User: The target is a BFN domain-containing protein: MLIEMKVEGLLFDPRSGMYILLLQQVDGEETLPIWIGKPEADSIALALGKVLTPRPLTHDLIKNILDELEVRITKVVITDLIDNTYYALIYTHDGIREKTIDSRPSDAVAIALRVQAPIFVEEGIFELRKADELEEWLKNLKPEDFGNIM

The starting nanobody, numbered sequentially along its chain, is: EVQLLESGGGEVQPGGSLRLSCAASGFTFKWALMSWYRQAPGKQREWVSTINLGGVTYYAESVKGRFTISRDNAKNTLYLQMSSLRAEDTAVYYCAAKLLLVAGPGKIYDPNAIYWGQGTLVTVKP

Predicted starting complex, target first:
Amino acid sequence: MLIEMKVEGLLFDPRSGMYILLLQQVDGEETLPIWIGKPEADSIALALGKVLTPRPLTHDLIKNILDELEVRITKVVITDLIDNTYYALIYTHDGIREKTIDSRPSDAVAIALRVQAPIFVEEGIFELRKADELEEWLKNLKPEDFGNIM
Amino acid sequence: EVQLLESGGGEVQPGGSLRLSCAASGFTFKWALMSWYRQAPGKQREWVSTINLGGVTYYAESVKGRFTISRDNAKNTLYLQMSSLRAEDTAVYYCAAKLLLVAGPGKIYDPNAIYWGQGTLVTVKP
């Protein structure tokens, strides 16, 4: 069963230097945090802020290629969690049939935001993930992790 | 727009107590590091206390044991319970927020920015 999600935002993780993509259940209480790299986080941030760049960046180019080939993105789905790695599928339709493309969740979300495609998570992900991962991260943040706040 | 509004300041006798509040709006409060600072006349602003997103608290040595910081994420409100107040606690108290949420729908935030309230005056009578 697919659970529709929206991007709540991006958190910066000062301990790892990575970013946390926060997905929030539409009309529900489930939250899914996914640690992603800076390049993908920057791309998602630009899409969230609706920032126009002078030249197409990588995710813009992917969208432009699909548009030129007359292939529509219908949804993205975070499908699996295997060995602490999240997997995603980008669903496409060329007017004749549906196909899927294997993707990292970060790339799938960056593209979905640009084409305004809905984002889903397989319900089983919430049973597989560590339910307290975000809470533990929040509790272990120390003042030195945020720089000098004295 | 990010707004922080402090309240609860006033005059108090030495040894007395006050509870400060900071009402927050314009951002997702639960994703912010929240702090209290104070500035006495003729002095630099100094850090008083911080509460992180997970509720872990930190205190300046000068206030440890006398002040308690807390937050209510449902009410978007930060608190400072001050007890055993001394003349040297006289200052304008400021609420401060540092947002860990660096991007959200329609917004990009500077992760290094600190947002400040207008302050509330606490006077401990001699």

All structures and binding effects here are model predictions, so experiments might show something different.

Would you expect Leu33 to Tyr in CDR1 to help this binder engage the target?

Model: No, predicted engagement is about the same. Leucine rests against the target's Phe146 and Ile149. Tyrosine keeps both, reaches Pro143 and hydrogen-bonds to the backbone of Leu141 and Lys142. However, binder Lys98 loses its bond to the target's Phe146 backbone, so gains and losses may cancel. The start remains the running best.

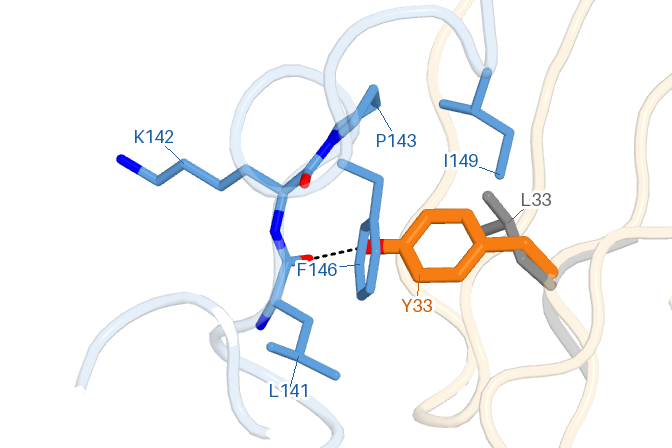
Leu33 to Tyr, with the old side chain gray, the new one orange, and target residues including Leu141, Lys142 and Phe146 blue. The close-ups each come from a single predicted structure, whose polar contacts are dashed; the description keeps to bonds found in a majority of the models.

User: How does combining Asn52 to Glu and Gly54 to Glu in CDR2 with Gly106 to Phe in CDR3 alter the interaction?

Model: Its predicted strength is essentially unaltered, although the pose shifts. Glu52 gives up asparagine's hydrogen bonds to the target backbone at Leu138 and Leu141, while Glu54 settles against Leu138. Phe106 trades a backbone bond with target Leu48 for contact with Tyr19, Asp42 and Ala45. The added surface may offset the lost bonds, but the mutant is not kept.

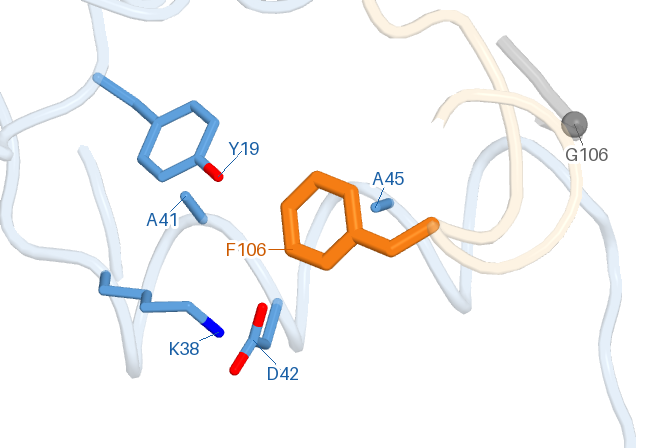
Gly106 to Phe near target Tyr19, Asp42 and Ala45, with the old binder laid onto the new pose.

User: Are Asn52 to Asp, Leu53 to Thr and Ala103 to Ser tolerated together without loss of affinity?

Model: No, predicted affinity falls sharply. In CDR2, Asp52 has no stable target contact, and Thr53 only grazes target Leu138, which leucine lay against. Binder Tyr58 also loses its bond to the target's Leu141 backbone. In CDR3, Ser103 retains alanine's contacts. That points toward CDR2, though no replacement is isolated.

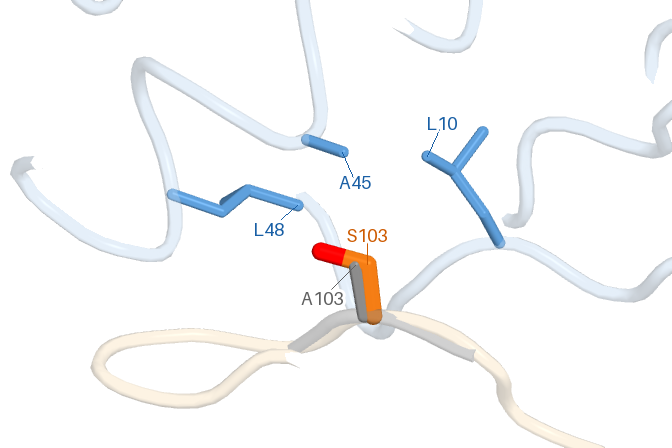
Ala103 to Ser beside target Leu10, Ala45 and Leu48.

User: Would you expect Leu100 to Val in CDR3 to help?

Model: Yes, it is predicted to help, and this mutant becomes the running best. Valine preserves the backbone hydrogen bond with target Phe12 and the contacts with Trp137 and Phe146, and adds Leu11. Binder Asn52 also gains a bond to the target's Lys139 backbone, though a few contacts lapse elsewhere. Beta-branched valine favors an extended backbone, which may suit pairing with this target strand.

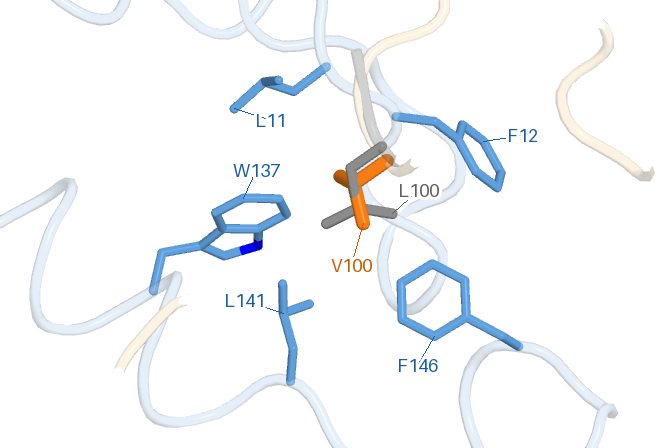
Leu100 to Val among target Leu11, Phe12, Trp137 and Phe146.

User: How does Gly54 to Lys alter the interaction?

Model: It leaves modelled binding about level and is not carried forward. Glycine's backbone bond with target Leu138 gives way to a salt bridge with Glu135 and contact with Leu138 and Lys139. Pairing charges costs them some hydration, which may explain the lack of gain.

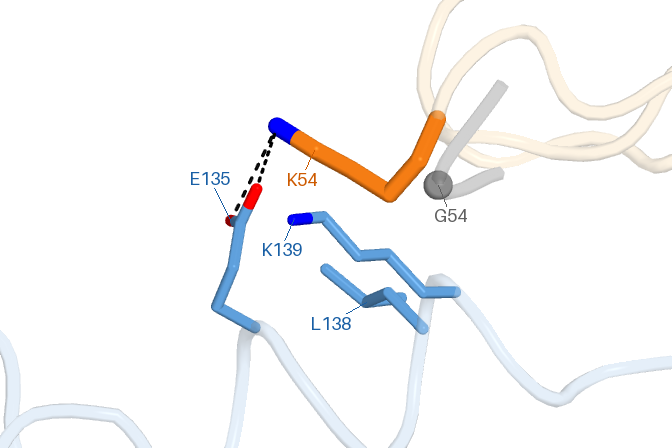
Gly54 to Lys beside target Glu135, Leu138 and Lys139.

User: Are Leu33 to Met, Leu53 to Pro and Gly104 to Val tolerated together?

Model: Yes, and predicted affinity even improves, so all three join Val100 in the running best. Flexible Met33 keeps target Phe146 and extends to Leu141 and Lys142. Pro53 holds leucine's contacts with target Leu138 and Leu141, while Val104 in CDR3, like glycine, only skims the surface. Methionine's reach or a stiffer CDR2 could contribute, but the credit cannot be divided.

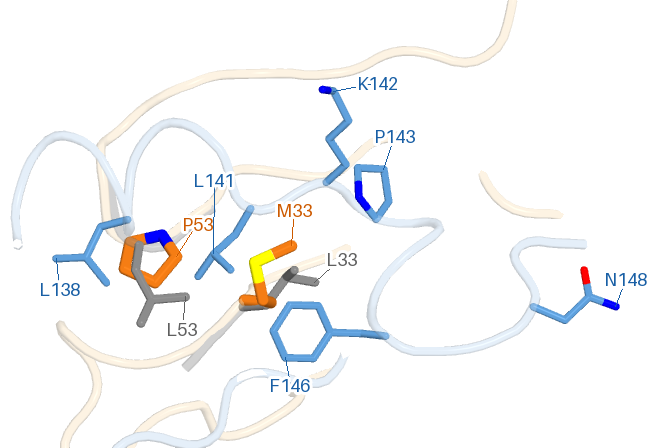
Leu33 to Met and Leu53 to Pro with target Leu138, Leu141, Lys142 and Phe146.

User: Would you expect Tyr58 to Arg in CDR2 to help engagement?

Model: No, it is expected to hinder engagement. Tyrosine hydrogen-bonds to the target's Leu141 backbone and lies against Lys142 and Pro143. Arginine forms a salt bridge with target Glu144, but loses that hydrogen bond and the proline contact, and brings positive charge near Lys142. Those costs probably outweigh the new pairing.

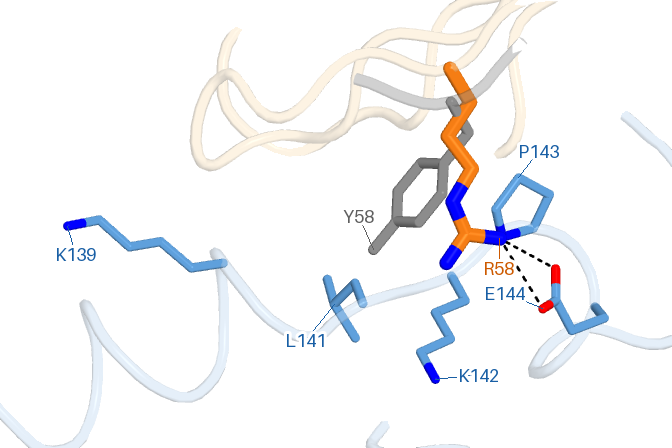
Tyr58 to Arg near target Leu141, Lys142, Pro143 and Glu144.

User: How does Trp31 to Tyr in CDR1 alter the interaction?

Model: The predicted interaction is enhanced, and Tyr31 enters the running best. The smaller ring still meets the target's Leu11, Leu22 and Leu138, while dropping tryptophan's contact with Leu134 and hydrogen bond to Glu8. It may fit this hydrophobic patch more comfortably, but the contacts alone do not explain the gain.

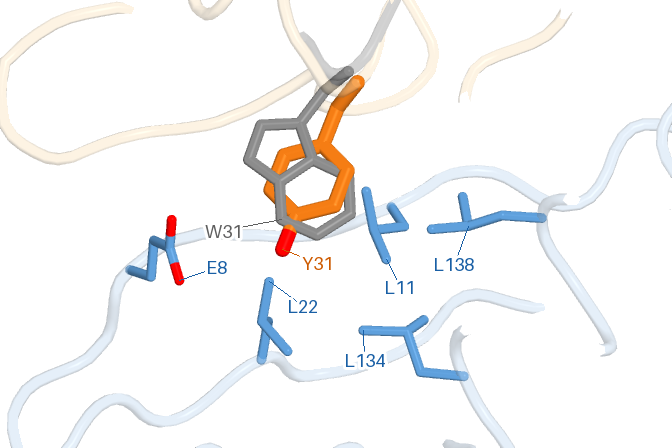
Trp31 to Tyr among target Glu8, Leu11, Leu22, Leu134 and Leu138.

User: Is Asn52 to Asp tolerated on its own?

Model: No, predicted affinity drops. Asparagine hydrogen-bonds to the target backbone at Leu138, Lys139 and Leu141, where a helix runs into a loop. Aspartate exchanges all that for a salt bridge with Lys142. The likely problem is that a carboxylate cannot donate hydrogen bonds to backbone carbonyls. Glu52 shares this limitation, but its companion replacements and shifted pose may compensate.

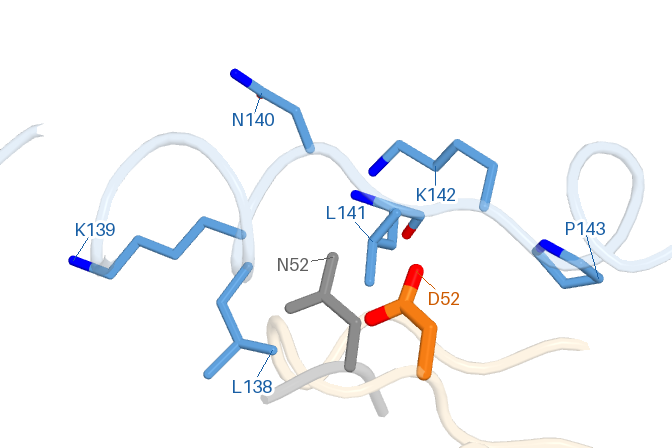
Asn52 to Asp beside target Leu138, Lys139, Leu141 and Lys142.

User: Would you expect Pro105 to Thr in CDR3 to help?

Model: No, computed engagement seems unaffected, and proline stays. It leans on target Leu48, whereas threonine only brushes Val7 and Leu48. This side-chain contact appears to contribute little.

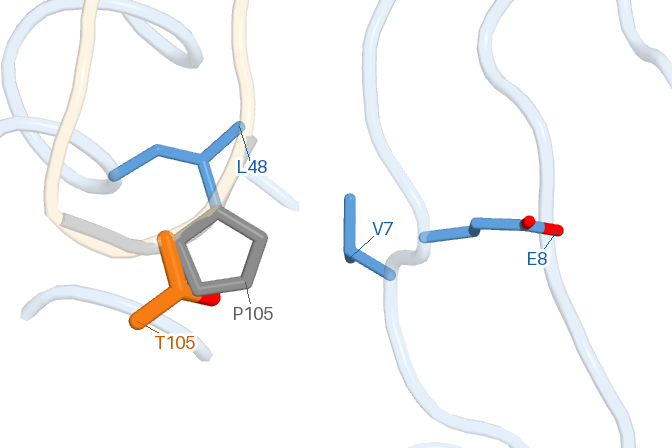
Pro105 to Thr near target Val7, Glu8 and Leu48.

User: How do Asn52 to Ile, Ala103 to Ser and Pro105 to Leu together alter the interaction?

Model: The predicted interaction is greatly diminished. Nonpolar Ile52 loses asparagine's bonds to the target backbone. Ser103 keeps its backbone bond with target Leu10 but loses alanine's snug fit against Leu10 and Ala45, and Leu105 finds no lasting contact. Damage at position 52 would agree with the aspartate mutant, though the other replacements may add to it.

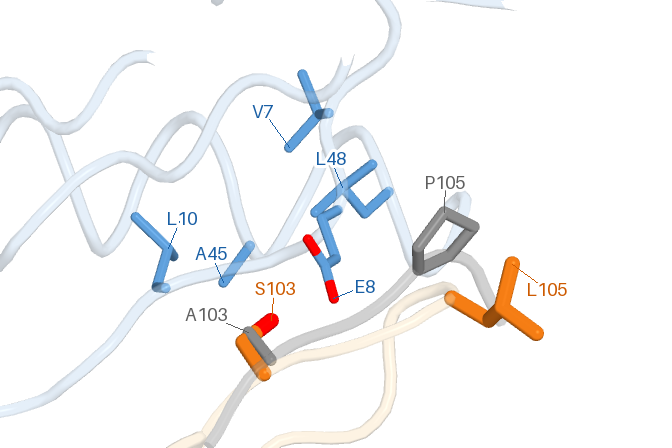
Ala103 to Ser and Pro105 to Leu with target Leu10, Ala45 and Leu48.

User: Is Val104 to Leu tolerated without loss of affinity?

Model: Yes, with predicted affinity about unchanged. Both side chains make only glancing contact with the target's Glu8, Gly9 and Leu48, so the extra carbon probably has little to bury against. Valine stays.

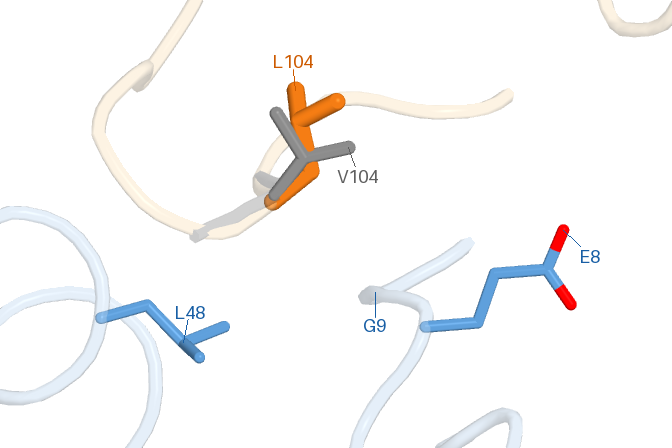
Val104 to Leu near target Glu8, Gly9 and Leu48.

User: Would you expect Lys30 to Tyr, Pro53 to Asn and Val104 to Trp to help as a set?

Model: No, they are predicted to hinder engagement severely. In CDR1, Tyr30 bonds to target Glu135 and touches Leu138, where lysine has no steady partner, while Trp104 remains peripheral. Asn53 loses proline's contact with target Leu141, and binder Asn52 and Val56 no longer nestle against target Lys139. A disturbed CDR2 is plausible, but this mutant cannot single out a cause.

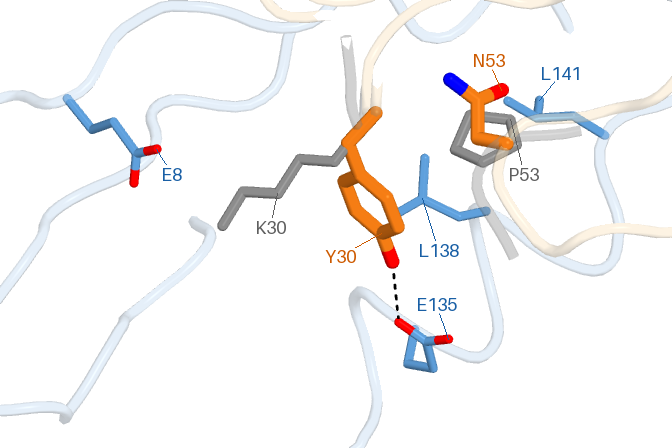
Pro53 to Asn and Lys30 to Tyr with target Glu135, Leu138 and Leu141.

User: How does combining Thr50 to Tyr, Tyr58 to Ile and Leu101 to Val alter the interaction?

Model: The modelled interaction is diminished. In CDR2, Tyr50 meets target Pro143 as threonine does. Ile58 keeps Pro143 too, but loses Lys142 and the bond to Leu141's backbone. In CDR3, Val101 reaches only target Leu11, where leucine also covers Gly9 and Leu10. Either loss could matter, and new contacts from binder Lys30 and Tyr31 to target Glu8 apparently fail to compensate.

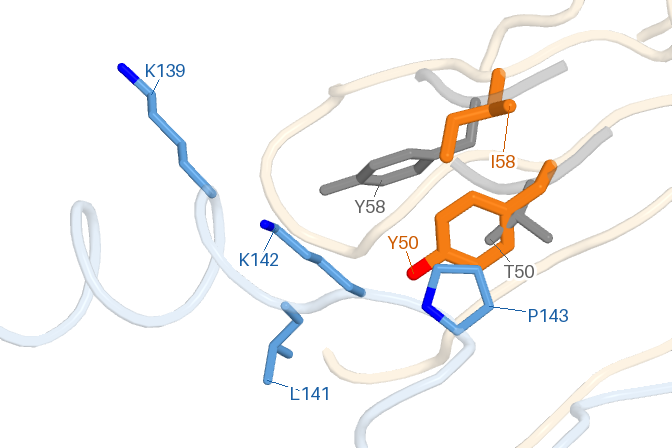
Tyr58 to Ile and Thr50 to Tyr beside target Leu141, Lys142 and Pro143.

User: Is Gly54 to Glu tolerated by itself?

Model: Yes, expected affinity is much the same, and glycine stays. Glycine scarcely reaches the target, while glutamate lies along its Glu135, Leu138 and Lys139, placing like charges together at Glu135. Since lysine also makes little difference, charge here seems unimportant.

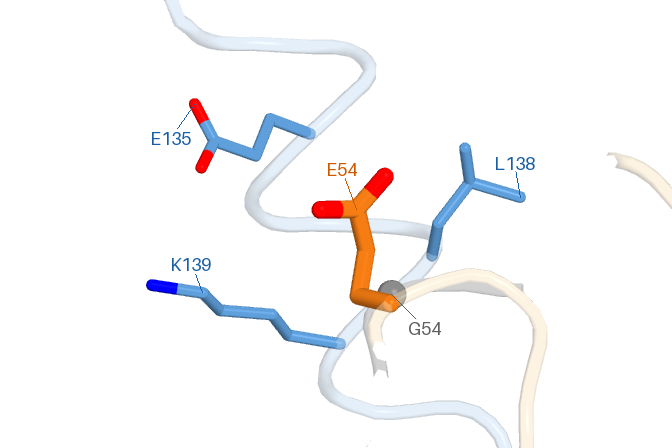
Gly54 to Glu beside target Glu135, Leu138 and Lys139.

User: Would you expect Pro53 to Asn alone to help?

Model: No, it is predicted to hinder engagement. Asparagine still touches target Leu138 and Leu141, but neighboring binder Asn52 loses its bond to the Leu138 backbone and its close fit against Lys139. A polar amide may suit these leucines less well than proline or leucine does, unsettling the adjacent bonds.

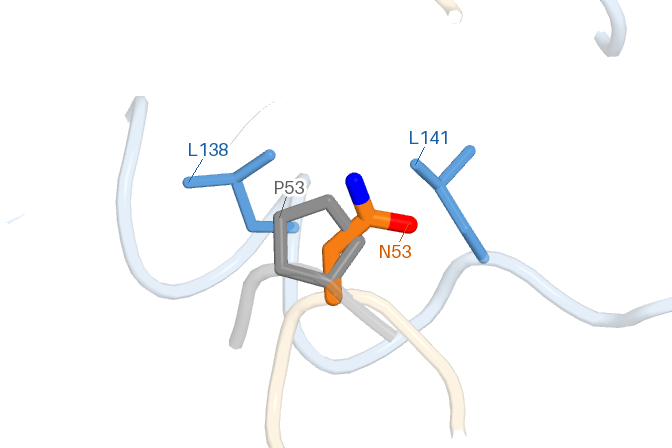
Pro53 to Asn against target Leu138 and Leu141.

User: Which design ranks best overall?

Model: It carries Trp31 to Tyr, Leu33 to Met, Leu53 to Pro, Leu100 to Val and Gly104 to Val. It is predicted to bind far better than the start, with a confidently modelled interface.

Its sequence is: EVQLLESGGGEVQPGGSLRLSCAASGFTFKYAMMSWYRQAPGKQREWVSTINPGGVTYYAESVKGRFTISRDNAKNTLYLQMSSLRAEDTAVYYCAAKLVLVAVPGKIYDPNAIYWGQGTLVTVKP

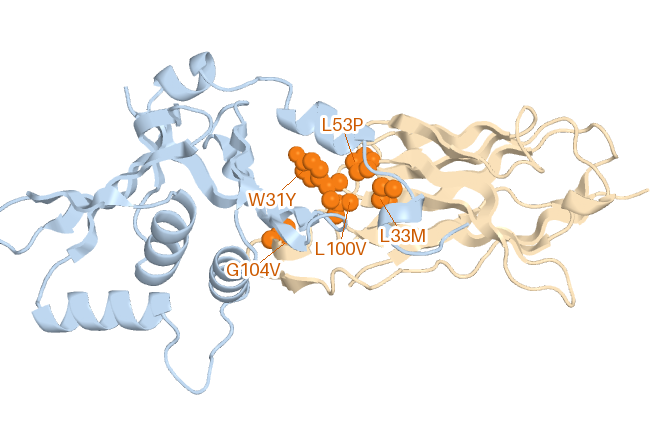
The whole final complex, with the target pale blue, the binder pale orange and side chains that differ from the start as orange spheres.

User: What does this target want from a binder?

Model: The predictions favor hydrogen bonds to the target's backbone, surrounded by well-fitted hydrophobic side chains. In CDR3, Val100, Val102 and Ala103 pair with the target strand at Phe12 and Leu10, and Gly106 bonds to target Leu48. Valine is preferred over leucine at 100, while support for Leu101 and Ala103 comes only from combined replacements.

Along the target's stretch from Leu138 to Phe146, the predictions favor a donor amide at binder position 52, nonpolar proline at 53 and tyrosine at 58, with methionine at 33 as part of a favorable combination. Tyrosine is preferred over tryptophan at 31, against the target's leucine patch.

They disfavor Asp52, Asn53 and Arg58, and in particular trading the backbone bonds of positions 52 and 58 for salt bridges. Binder positions 54, 104 and 105 accept the single replacements tried, with no predicted gain in affinity.